The target is a bacterial NAD(P)H dehydrogenase (quinone).

Target sequence: MNVLIVYAHPESQSLNGSLKDFAVSHLQAAGHNVQISDLYAMQWKAALDAGDNTEPSPGPFQPSQDSQRAYQNGTQSHDIAAEQEKLQWADTVIFQFPLWWFSMPAIMKGWVERVYAYGFAYGVGEHSDTHWGDRYGEGKMAGKRAMLMVTTGGWEPHYSARGINGPIDELLFPIHHGILHYPGFSVLPPLVFYRTGRMDETRYAQICAEMSHRLDTLESATPISFRQQNGGDYAIPSLILKPEIAPEKNGFAAHLK

Starting minibinder sequence: MSNAERIKLAVLNFRVKKAYGKEMGKAGRSAEAFLAFAREYAEKNEPDETVRAYMKYVTGLYQ

Predicted starting complex, target first:
Amino acid sequence: MNVLIVYAHPESQSLNGSLKDFAVSHLQAAGHNVQISDLYAMQWKAALDAGDNTEPSPGPFQPSQDSQRAYQNGTQSHDIAAEQEKLQWADTVIFQFPLWWFSMPAIMKGWVERVYAYGFAYGVGEHSDTHWGDRYGEGKMAGKRAMLMVTTGGWEPHYSARGINGPIDELLFPIHHGILHYPGFSVLPPLVFYRTGRMDETRYAQICAEMSHRLDTLESATPISFRQQNGGDYAIPSLILKPEIAPEKNGFAAHLK
Amino acid sequence: MSNAERIKLAVLNFRVKKAYGKEMGKAGRSAEAFLAFAREYAEKNEPDETVRAYMKYVTGLYQ
Repeated sequence: MNVLIVYAHPESQSLNGSLKDFAVSHLQAAGHNVQISDLYAMQWKAALDAGDNTEPSPGPFQPSQDSQRAYQNGTQSHDIAAEQEKLQWADTVIFQFPLWWFSMPAIMKGWVERVYAYGFAYGVGEHSDTHWGDRYGEGKMAGKRAMLMVTTGGWEPHYSARGINGPIDELLFPIHHGILHYPGFSVLPPLVFYRTGRMDETRYAQICAEMSHRLDTLESATPISFRQQNGGDYAIPSLILKPEIAPEKNGFAAHLK
Repeated sequence: MSNAERIKLAVLNFRVKKAYGKEMGKAGRSAEAFLAFAREYAEKNEPDETVRAYMKYVTGLYQ
């Protein structure tokens, strides 16, 4: 299958660099085609601005409308268009990053903001009394799978149900649901490596073995059971869960089946 | 090559990267400099068959 790794770490000799290298080697040895977006090595421009359109409109910069026009007219900056071609090529996308300040690194968020153009990642599909655009289970990424591979220096109990950092599933929910499920990806369970400041050869071998096992199941792994926006569980157009759907649940948990 | 063998080569590379970082600091951090160091390190510490497999593994990472 075609696998895209979107990877963010400034040091190639870091643990993250070593994990990226092993992931590429394992996937290639298993017969996959692999492409990498090494954002720091690419010197990826992180800040979305009017320069992302080679033919800007004469009026004030309107991020969504200008993004739509550039996407439709083929006037996006070349780097954005190239990343969209990688996404279209991919059957599976892996986002690999350290958990910096409870989220993805700024450069990776910048990749999402600039690459996720209007008409490509949002603003897709029709609106009606029974359908509110192609998103949250539909859209141009439909039929593709996505997975996070995350490292943290923090200890696993700190991210447990009563851990001070918050449960890891809740910290990752905006990425899984808002960045991956929104444009149509089937979202695989994340791979999280804790306590990365305490790395020795024995533990590194164990991490490589765990990664190998997860990479061998990219096609067969059961996705996280997110509700589909247009699947009947949500009222249209409010997009509030219908009263009979999980009536005892609120917040992020209500959006899991 | 089995996955167990690939993991052993990845562990060797983890060891080489730590040794490279200690000796070279931040100066000379090019792919060519690392690969030269990696070959010399592996030749001193590993059997010839492992050196060949390791150099194929680590060189492939830069292809």

Every structure and every effect on binding described here is a computed prediction, not a measurement.

## Step 1: Positions 10, 15 and 34

The starting binder, our first template, receives A to G at position 10, R to Y at 15 and F to Y at 34. This variant is predicted to bind far worse.

In the template, A10 rests against target F22, R15 forms a salt bridge with target E201, and F34 grazes target Q13. The variant has no reliable placement on the target. Glycine may loosen the first helix, and tyrosine cannot replace arginine's charge, but their effects cannot be separated here.

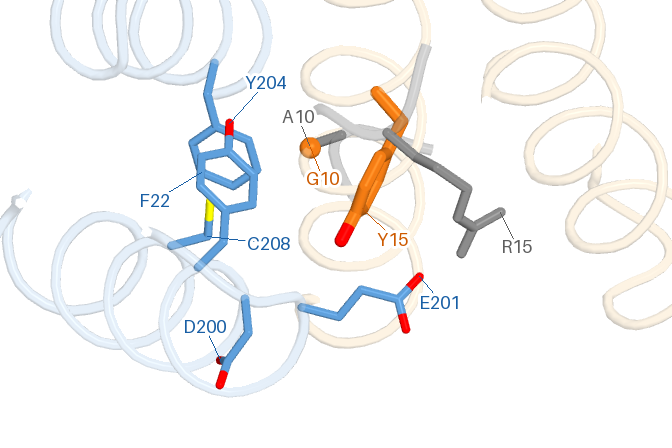
R to Y at 15 and A to G at 10 near target F22, E201 and Y204, with old side chains gray, new ones orange and target residues blue. In every panel, a dashed line is a polar contact in that particular model; some don't hold up in repeat predictions, and the text doesn't count them.

## Step 2: Positions 8, 17 and 27

Changing K to E at position 8, K to R at 17 and A to L at 27 makes the modelled binder stickier toward the target.

Positions 8 and 27 have no lasting target contact before or after. R17 keeps lysine's salt bridge to target D21 and its packing against Q13, but hydrogen bonds to Q13 instead of S18 and the S12 backbone. Binder M24 also settles against Q13. Arginine is the plausible contributor, though it is not tested alone. All three changes enter the template.

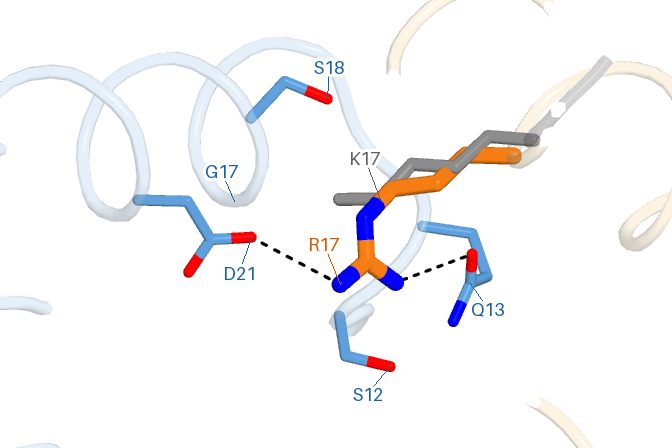
K to R at 17, with target S12, Q13, S18 and D21.

## Step 3: Positions 15 and 34

After R to K at position 15 and F to Y at 34, predicted engagement with the target remains about steady.

K15 still lies against target E201 but lacks the salt bridge, and binder R6 and Y57 lose their packing against target A29 and S25. Meanwhile, Y34 meets target Q13 more fully, and R17 gains a hydrogen bond to target S18. Gains and losses may cancel, and the template stays.

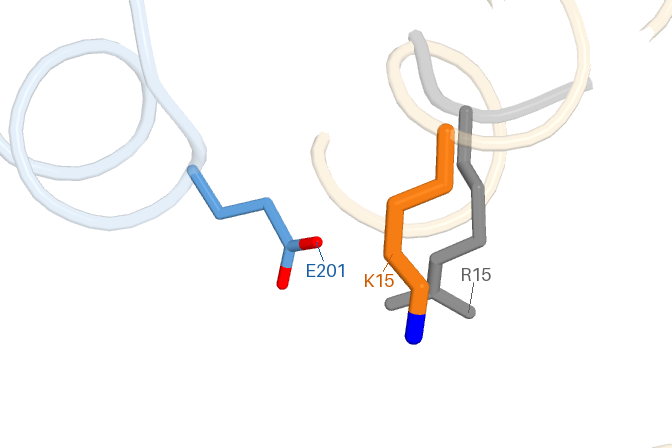
R to K at 15, beside target E201.

## Step 4: Position 10

With A to M at position 10, the binder is expected to bind far less tightly.

Alanine's methyl group sits directly against target F22, whereas the methionine variant yields no dependable complex. The likely reason is space: a long side chain where two helices approach closely can force them apart. The template keeps alanine.

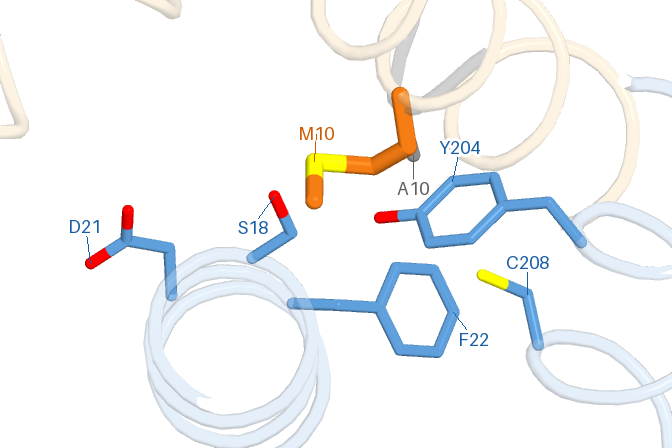
A to M at 10, with target S18, F22, Y204 and C208.

## Step 5: Position 11

Carrying V to A at position 11, the binder is predicted to track the template closely.

Valine touches target E201 and A205, while the shorter alanine reaches only E201. Elsewhere, binder R17 gains a hydrogen bond to target S18, and Y57 leaves target S25. Valine's extra bulk seems dispensable, but removing it brings no clear benefit, so it stays.

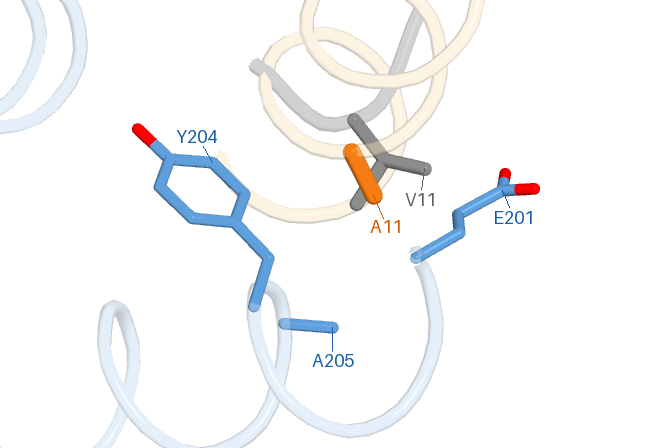
V to A at 11, with target E201, Y204 and A205.

## Step 6: Positions 3 and 42

For the variant with N to D at position 3 and A to I at 42, computed binding is little different.

N3 hydrogen bonds to target H26 and S212. Aspartate gives up those bonds and puts a negative charge near target D216. That looks unfavorable, but new packing of binder R6 against target F22 and H26 may compensate. Position 42 has no stable target contact in either form. Neither change is kept.

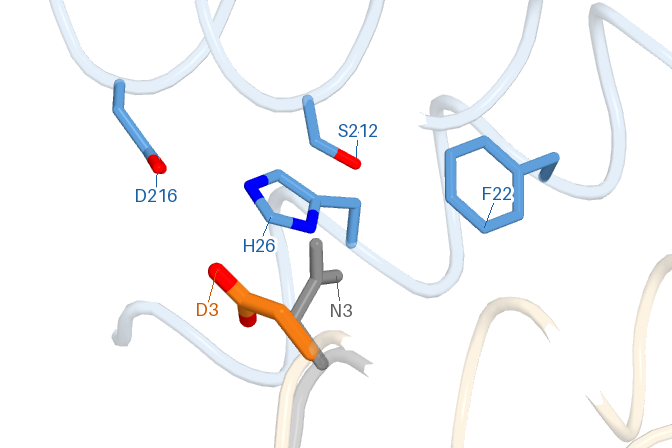
N to D at 3, with target H26, S212 and D216.

## Step 7: Positions 14 and 61

Changing F to H at position 14 and L to I at 61 renders the binder less sticky in the prediction.

F14 spreads across target M199, E201 and Y204, whereas the smaller, more polar histidine touches only Y204. Binder R15 also loses its packing against E201, although N13 gains a hydrogen bond to target D21. Since I61 meets D21 as leucine does, the reduced coverage at 14 is the likelier cause. The template is unchanged.

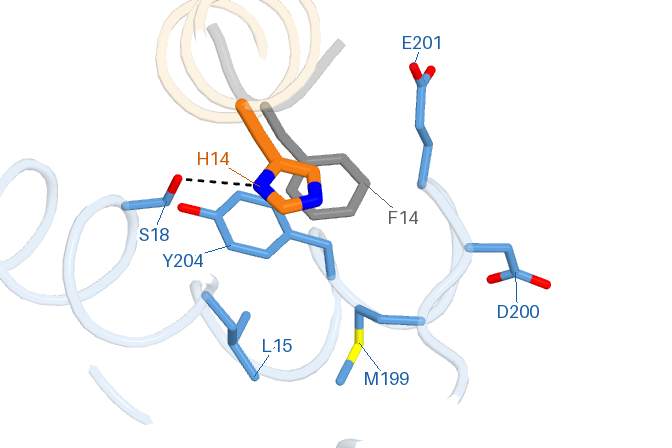
F to H at 14, with target M199, E201 and Y204.

## Step 8: Position 10

With A to S at position 10, the binder's predicted engagement with the target intensifies.

Serine preserves the contact with target F22 and adds both packing and a hydrogen bond to Y204. Binder V11 now reaches Y204 too, and R17 hydrogen bonds to target S18. Unlike methionine, serine appears small enough for this tight spot, while its hydroxyl offers the tyrosine a polar partner. S10 joins the template.

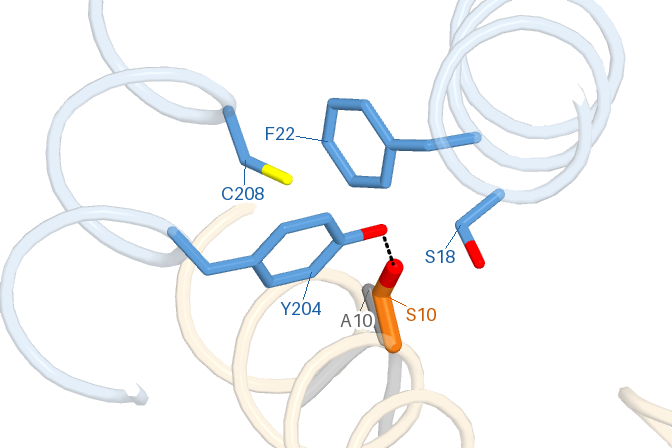
A to S at 10, with target F22 and Y204.

## Step 9: Positions 21 and 61

With G to R at position 21 and L to F at 61, the binder is expected to bind more tightly.

Where glycine makes no consistent contact, R21 lies against target Q13 and hydrogen bonds to its backbone. F61 keeps leucine's contact with target D21. Binder F14 also reaches target D200, and R17 bonds to the backbone of target S12. The added hold on the target's loop is a plausible explanation, though phenylalanine may contribute. Both changes are carried forward.

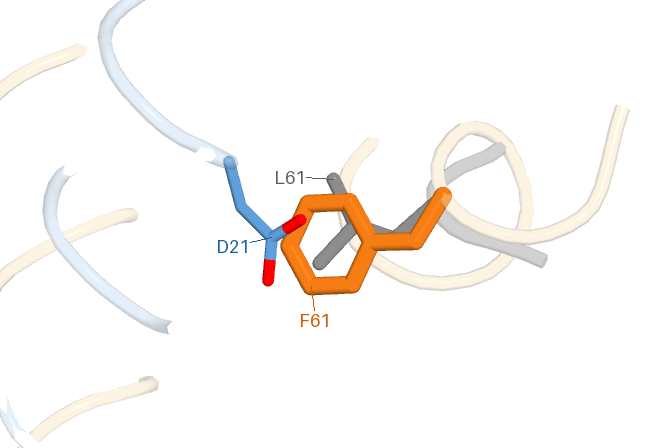
L to F at 61, beside target D21.

## Step 10: Position 3

With N to D at position 3 as its only change, the binder is predicted to roughly match the template.

As in step 6, the hydrogen bonds to target H26 and S212 disappear, and D3 sits near the like charge of target D216. Binder R6 shifts from target A29 to F22, S25 and H26, perhaps making up the difference. The template retains N3.

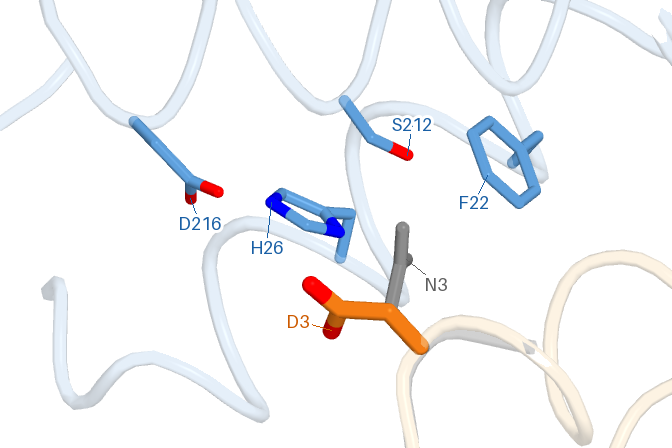
N to D at 3, with target F22, H26, S212 and D216.

## Step 11: Positions 14, 15 and 34

The variant with F to L at position 14, R to L at 15 and F to R at 34 is computed to bind far worse.

No trustworthy bound arrangement emerges. In the template, F14 covers target M199, D200, E201 and Y204, R15 pairs with E201, and F34 leans on target Q13. Removing a broad ring and its neighboring charge together may undermine the patch around E201, though no change is isolated. All are discarded.

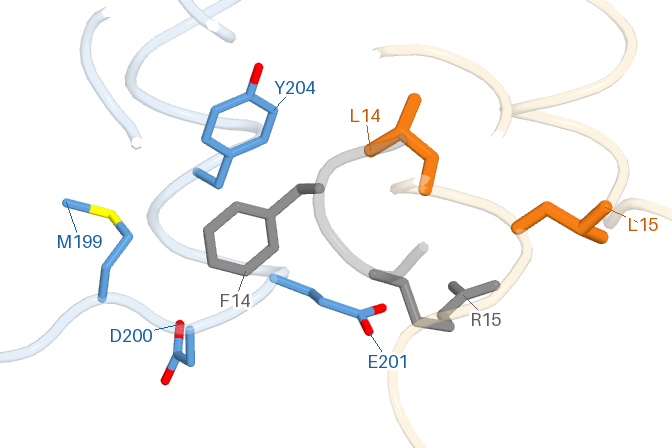
F to L at 14 and R to L at 15, overlaid on the template's pose near target M199, D200, E201 and Y204.

## Step 12: Position 21

Changing R to N at position 21 leaves the modelled binder less sticky toward the target.

Asparagine still hydrogen bonds to the backbone of target Q13 but no longer packs against that residue. This suggests that the bond alone does not account for arginine's value, and that its long side chain, or possibly its charge, also matters. R21 stays.

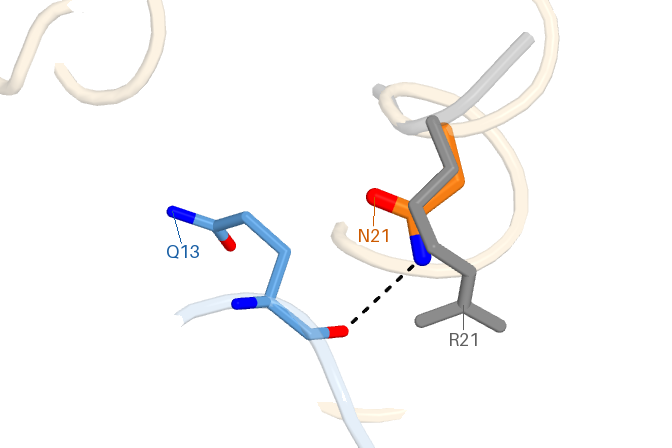
R to N at 21, beside target Q13.

## Step 13: Positions 14, 15 and 17

After F to Q at position 14, R to K at 15 and R to P at 17, predicted engagement fades sharply.

The variant cannot be placed with confidence. It lacks the ring that lies on target Y204, the arginine paired with target E201, and the arginine linking target S12, Q13, S18 and D21. Proline also has no backbone amide hydrogen and may distort the main binding helix. None of these changes is adopted.

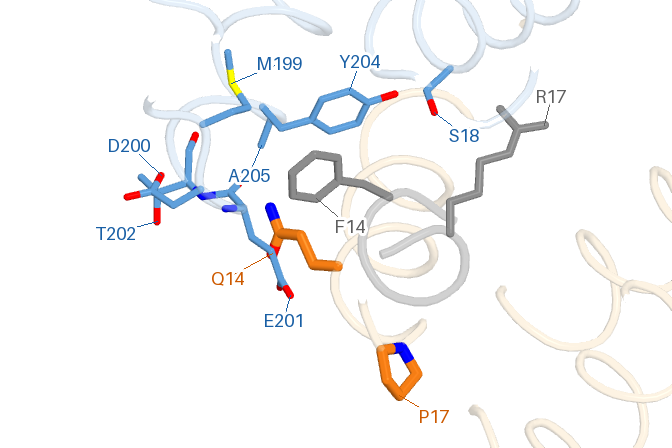
F to Q at 14 and R to P at 17, overlaid on the template's pose near target S18, M199, E201 and Y204.

## Step 14: Positions 20 and 57

With Y to R at position 20 and Y to W at 57, the binder is expected to bind much less tightly.

Each new residue keeps its predecessor's packing and adds a hydrogen bond, R20 to target Q13 and W57 to target S25. Binder R6 and F61 also reach S25. However, Q13 loses its hydrogen bond from binder R17 and its packing with R21 and M24. Another arginine so near R17 and R21 may disturb that cluster, although the contacts do not fully explain so large a drop. The template stands.

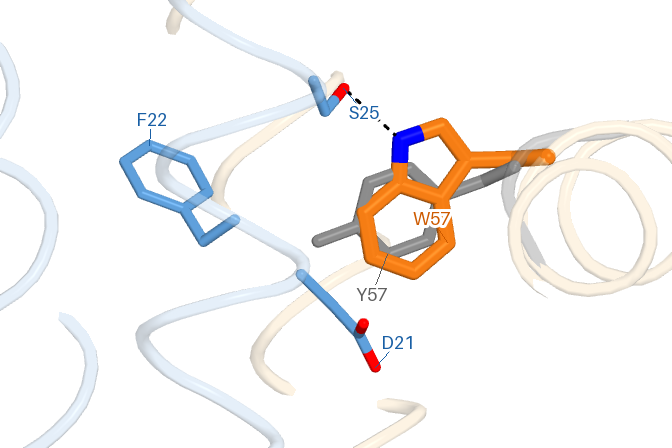
Y to W at 57, with target D21, F22 and S25.

## Step 15: Positions 15 and 21

Carrying R to K at position 15 and R to A at 21, the binder is predicted to underperform the template.

K15 touches target E201 without a salt bridge, A21 loses hold of target Q13, and binder V11 slips off target Y204. Lysine at 15 is tolerated in step 3, while shortening residue 21 is costly in step 12, so alanine is the stronger suspect. Both arginines remain.

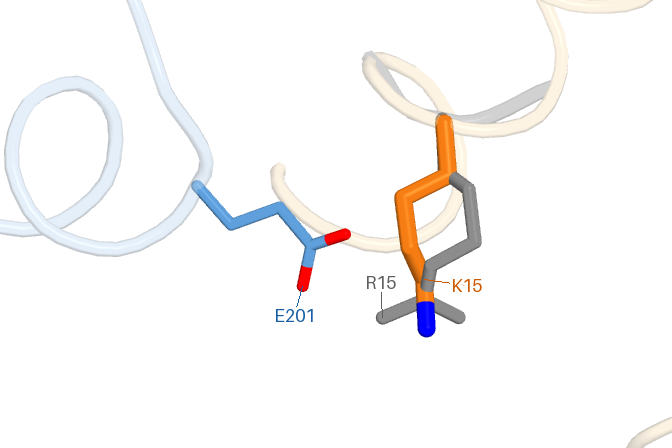
R to K at 15, with target E201.

## Step 16: Positions 7, 13 and 17

For the variant with I to F at position 7, N to H at 13 and R to K at 17, computed binding is far worse.

No convincing complex forms. In the template, I7 nestles among target F22, A205, C208 and A209, where a rigid ring may not fit. Binder N13 only brushes target S18, and lysine at 17 pairs with target D21 in the starting design, as arginine does now. Crowding at 7 is therefore a reasonable but unproven explanation. The changes are dropped.

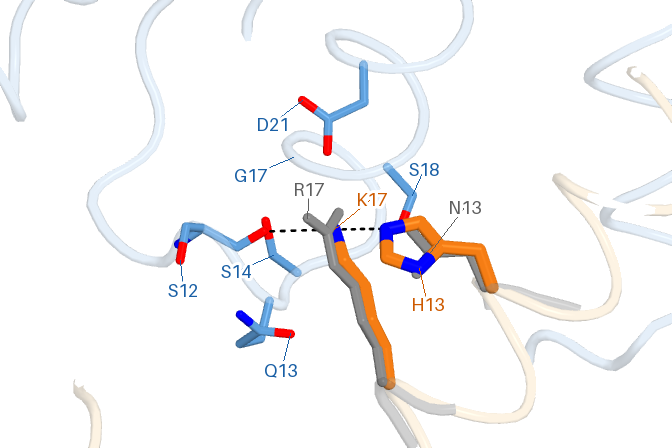
R to K at 17 and N to H at 13, with target S12, Q13, S18 and D21.

## Step 17: Position 29

Changing R to Y at position 29 is predicted to make the binder less sticky.

R29 reaches from a binder loop to form a salt bridge with target E11, while the uncharged tyrosine finds no lasting partner. The charge pair appears to matter even though it lies outside the main binding helix, and the template keeps it.

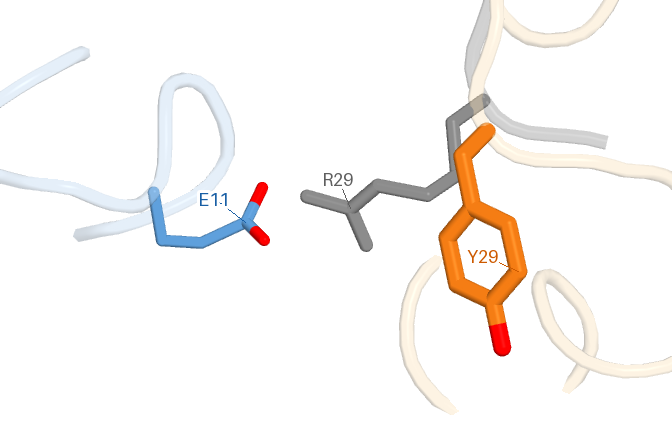
R to Y at 29, beside target E11.

## Step 18: Positions 6, 7 and 14

With R to Y at position 6, I to Y at 7 and F to E at 14, modelled engagement falls steeply.

The variant has no credible bound position. R6 normally rests on target A29, I7 in the hydrophobic patch around target F22, and F14 against target M199, D200, E201 and Y204. Tyrosine at 7 may be too bulky, and glutamate at 14 could be repelled by D200 and E201. The template is retained.

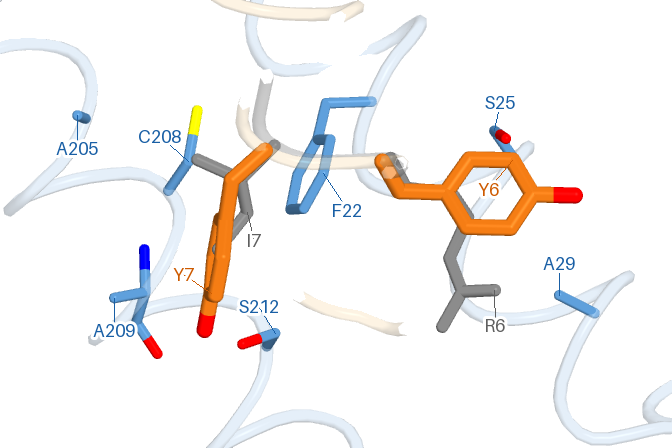
I to Y at 7 and R to Y at 6, overlaid on the template's pose near target F22, A29, A205 and C208.

## The resulting design

The best design overall comes from step 9 and is predicted to bind far better than the start, with a confidently modelled interface. It carries K to E at position 8, A to S at 10, K to R at 17, G to R at 21, A to L at 27 and L to F at 61.

Final sequence: MSNAERIELSVLNFRVRKAYRKEMGKLGRSAEAFLAFAREYAEKNEPDETVRAYMKYVTGFYQ

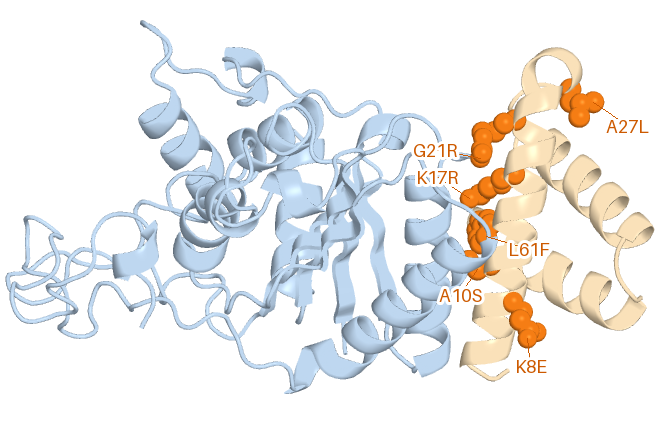
The final complex, with the target pale blue, the binder pale orange and side chains that differ from the start as orange spheres.

## What the target wants

The predictions favor a first helix whose side chains closely match the space available. That means aliphatic I7 among target F22, A205, C208 and A209, a small serine at 10 that hydrogen bonds to target Y204, and a broad, nonpolar F14 across target M199, D200, E201 and Y204. The evidence is most direct at 10, since 7 and 14 change only alongside other positions.

They also favor long, positively charged side chains along the target's polar surface. Binder R17 links target D21 and S18 to the S12 and Q13 loop, R21 holds Q13 with help from binder Y20, M24 and F34, and R29 pairs with target E11. Binder R15 pairs with target E201, though lysine can be tolerated there. Aspartate at 3 and alanine at 11 make little predicted difference.

The predictions argue against methionine's bulk at 10, a shorter residue at 21 and loss of the charge at 29. From combined changes, they also caution against aromatic rings at 7, smaller or acidic residues at 14, proline in the binding helix, and arginine at 20 together with tryptophan at 57, where new hydrogen bonds come at the expense of existing contacts around target Q13.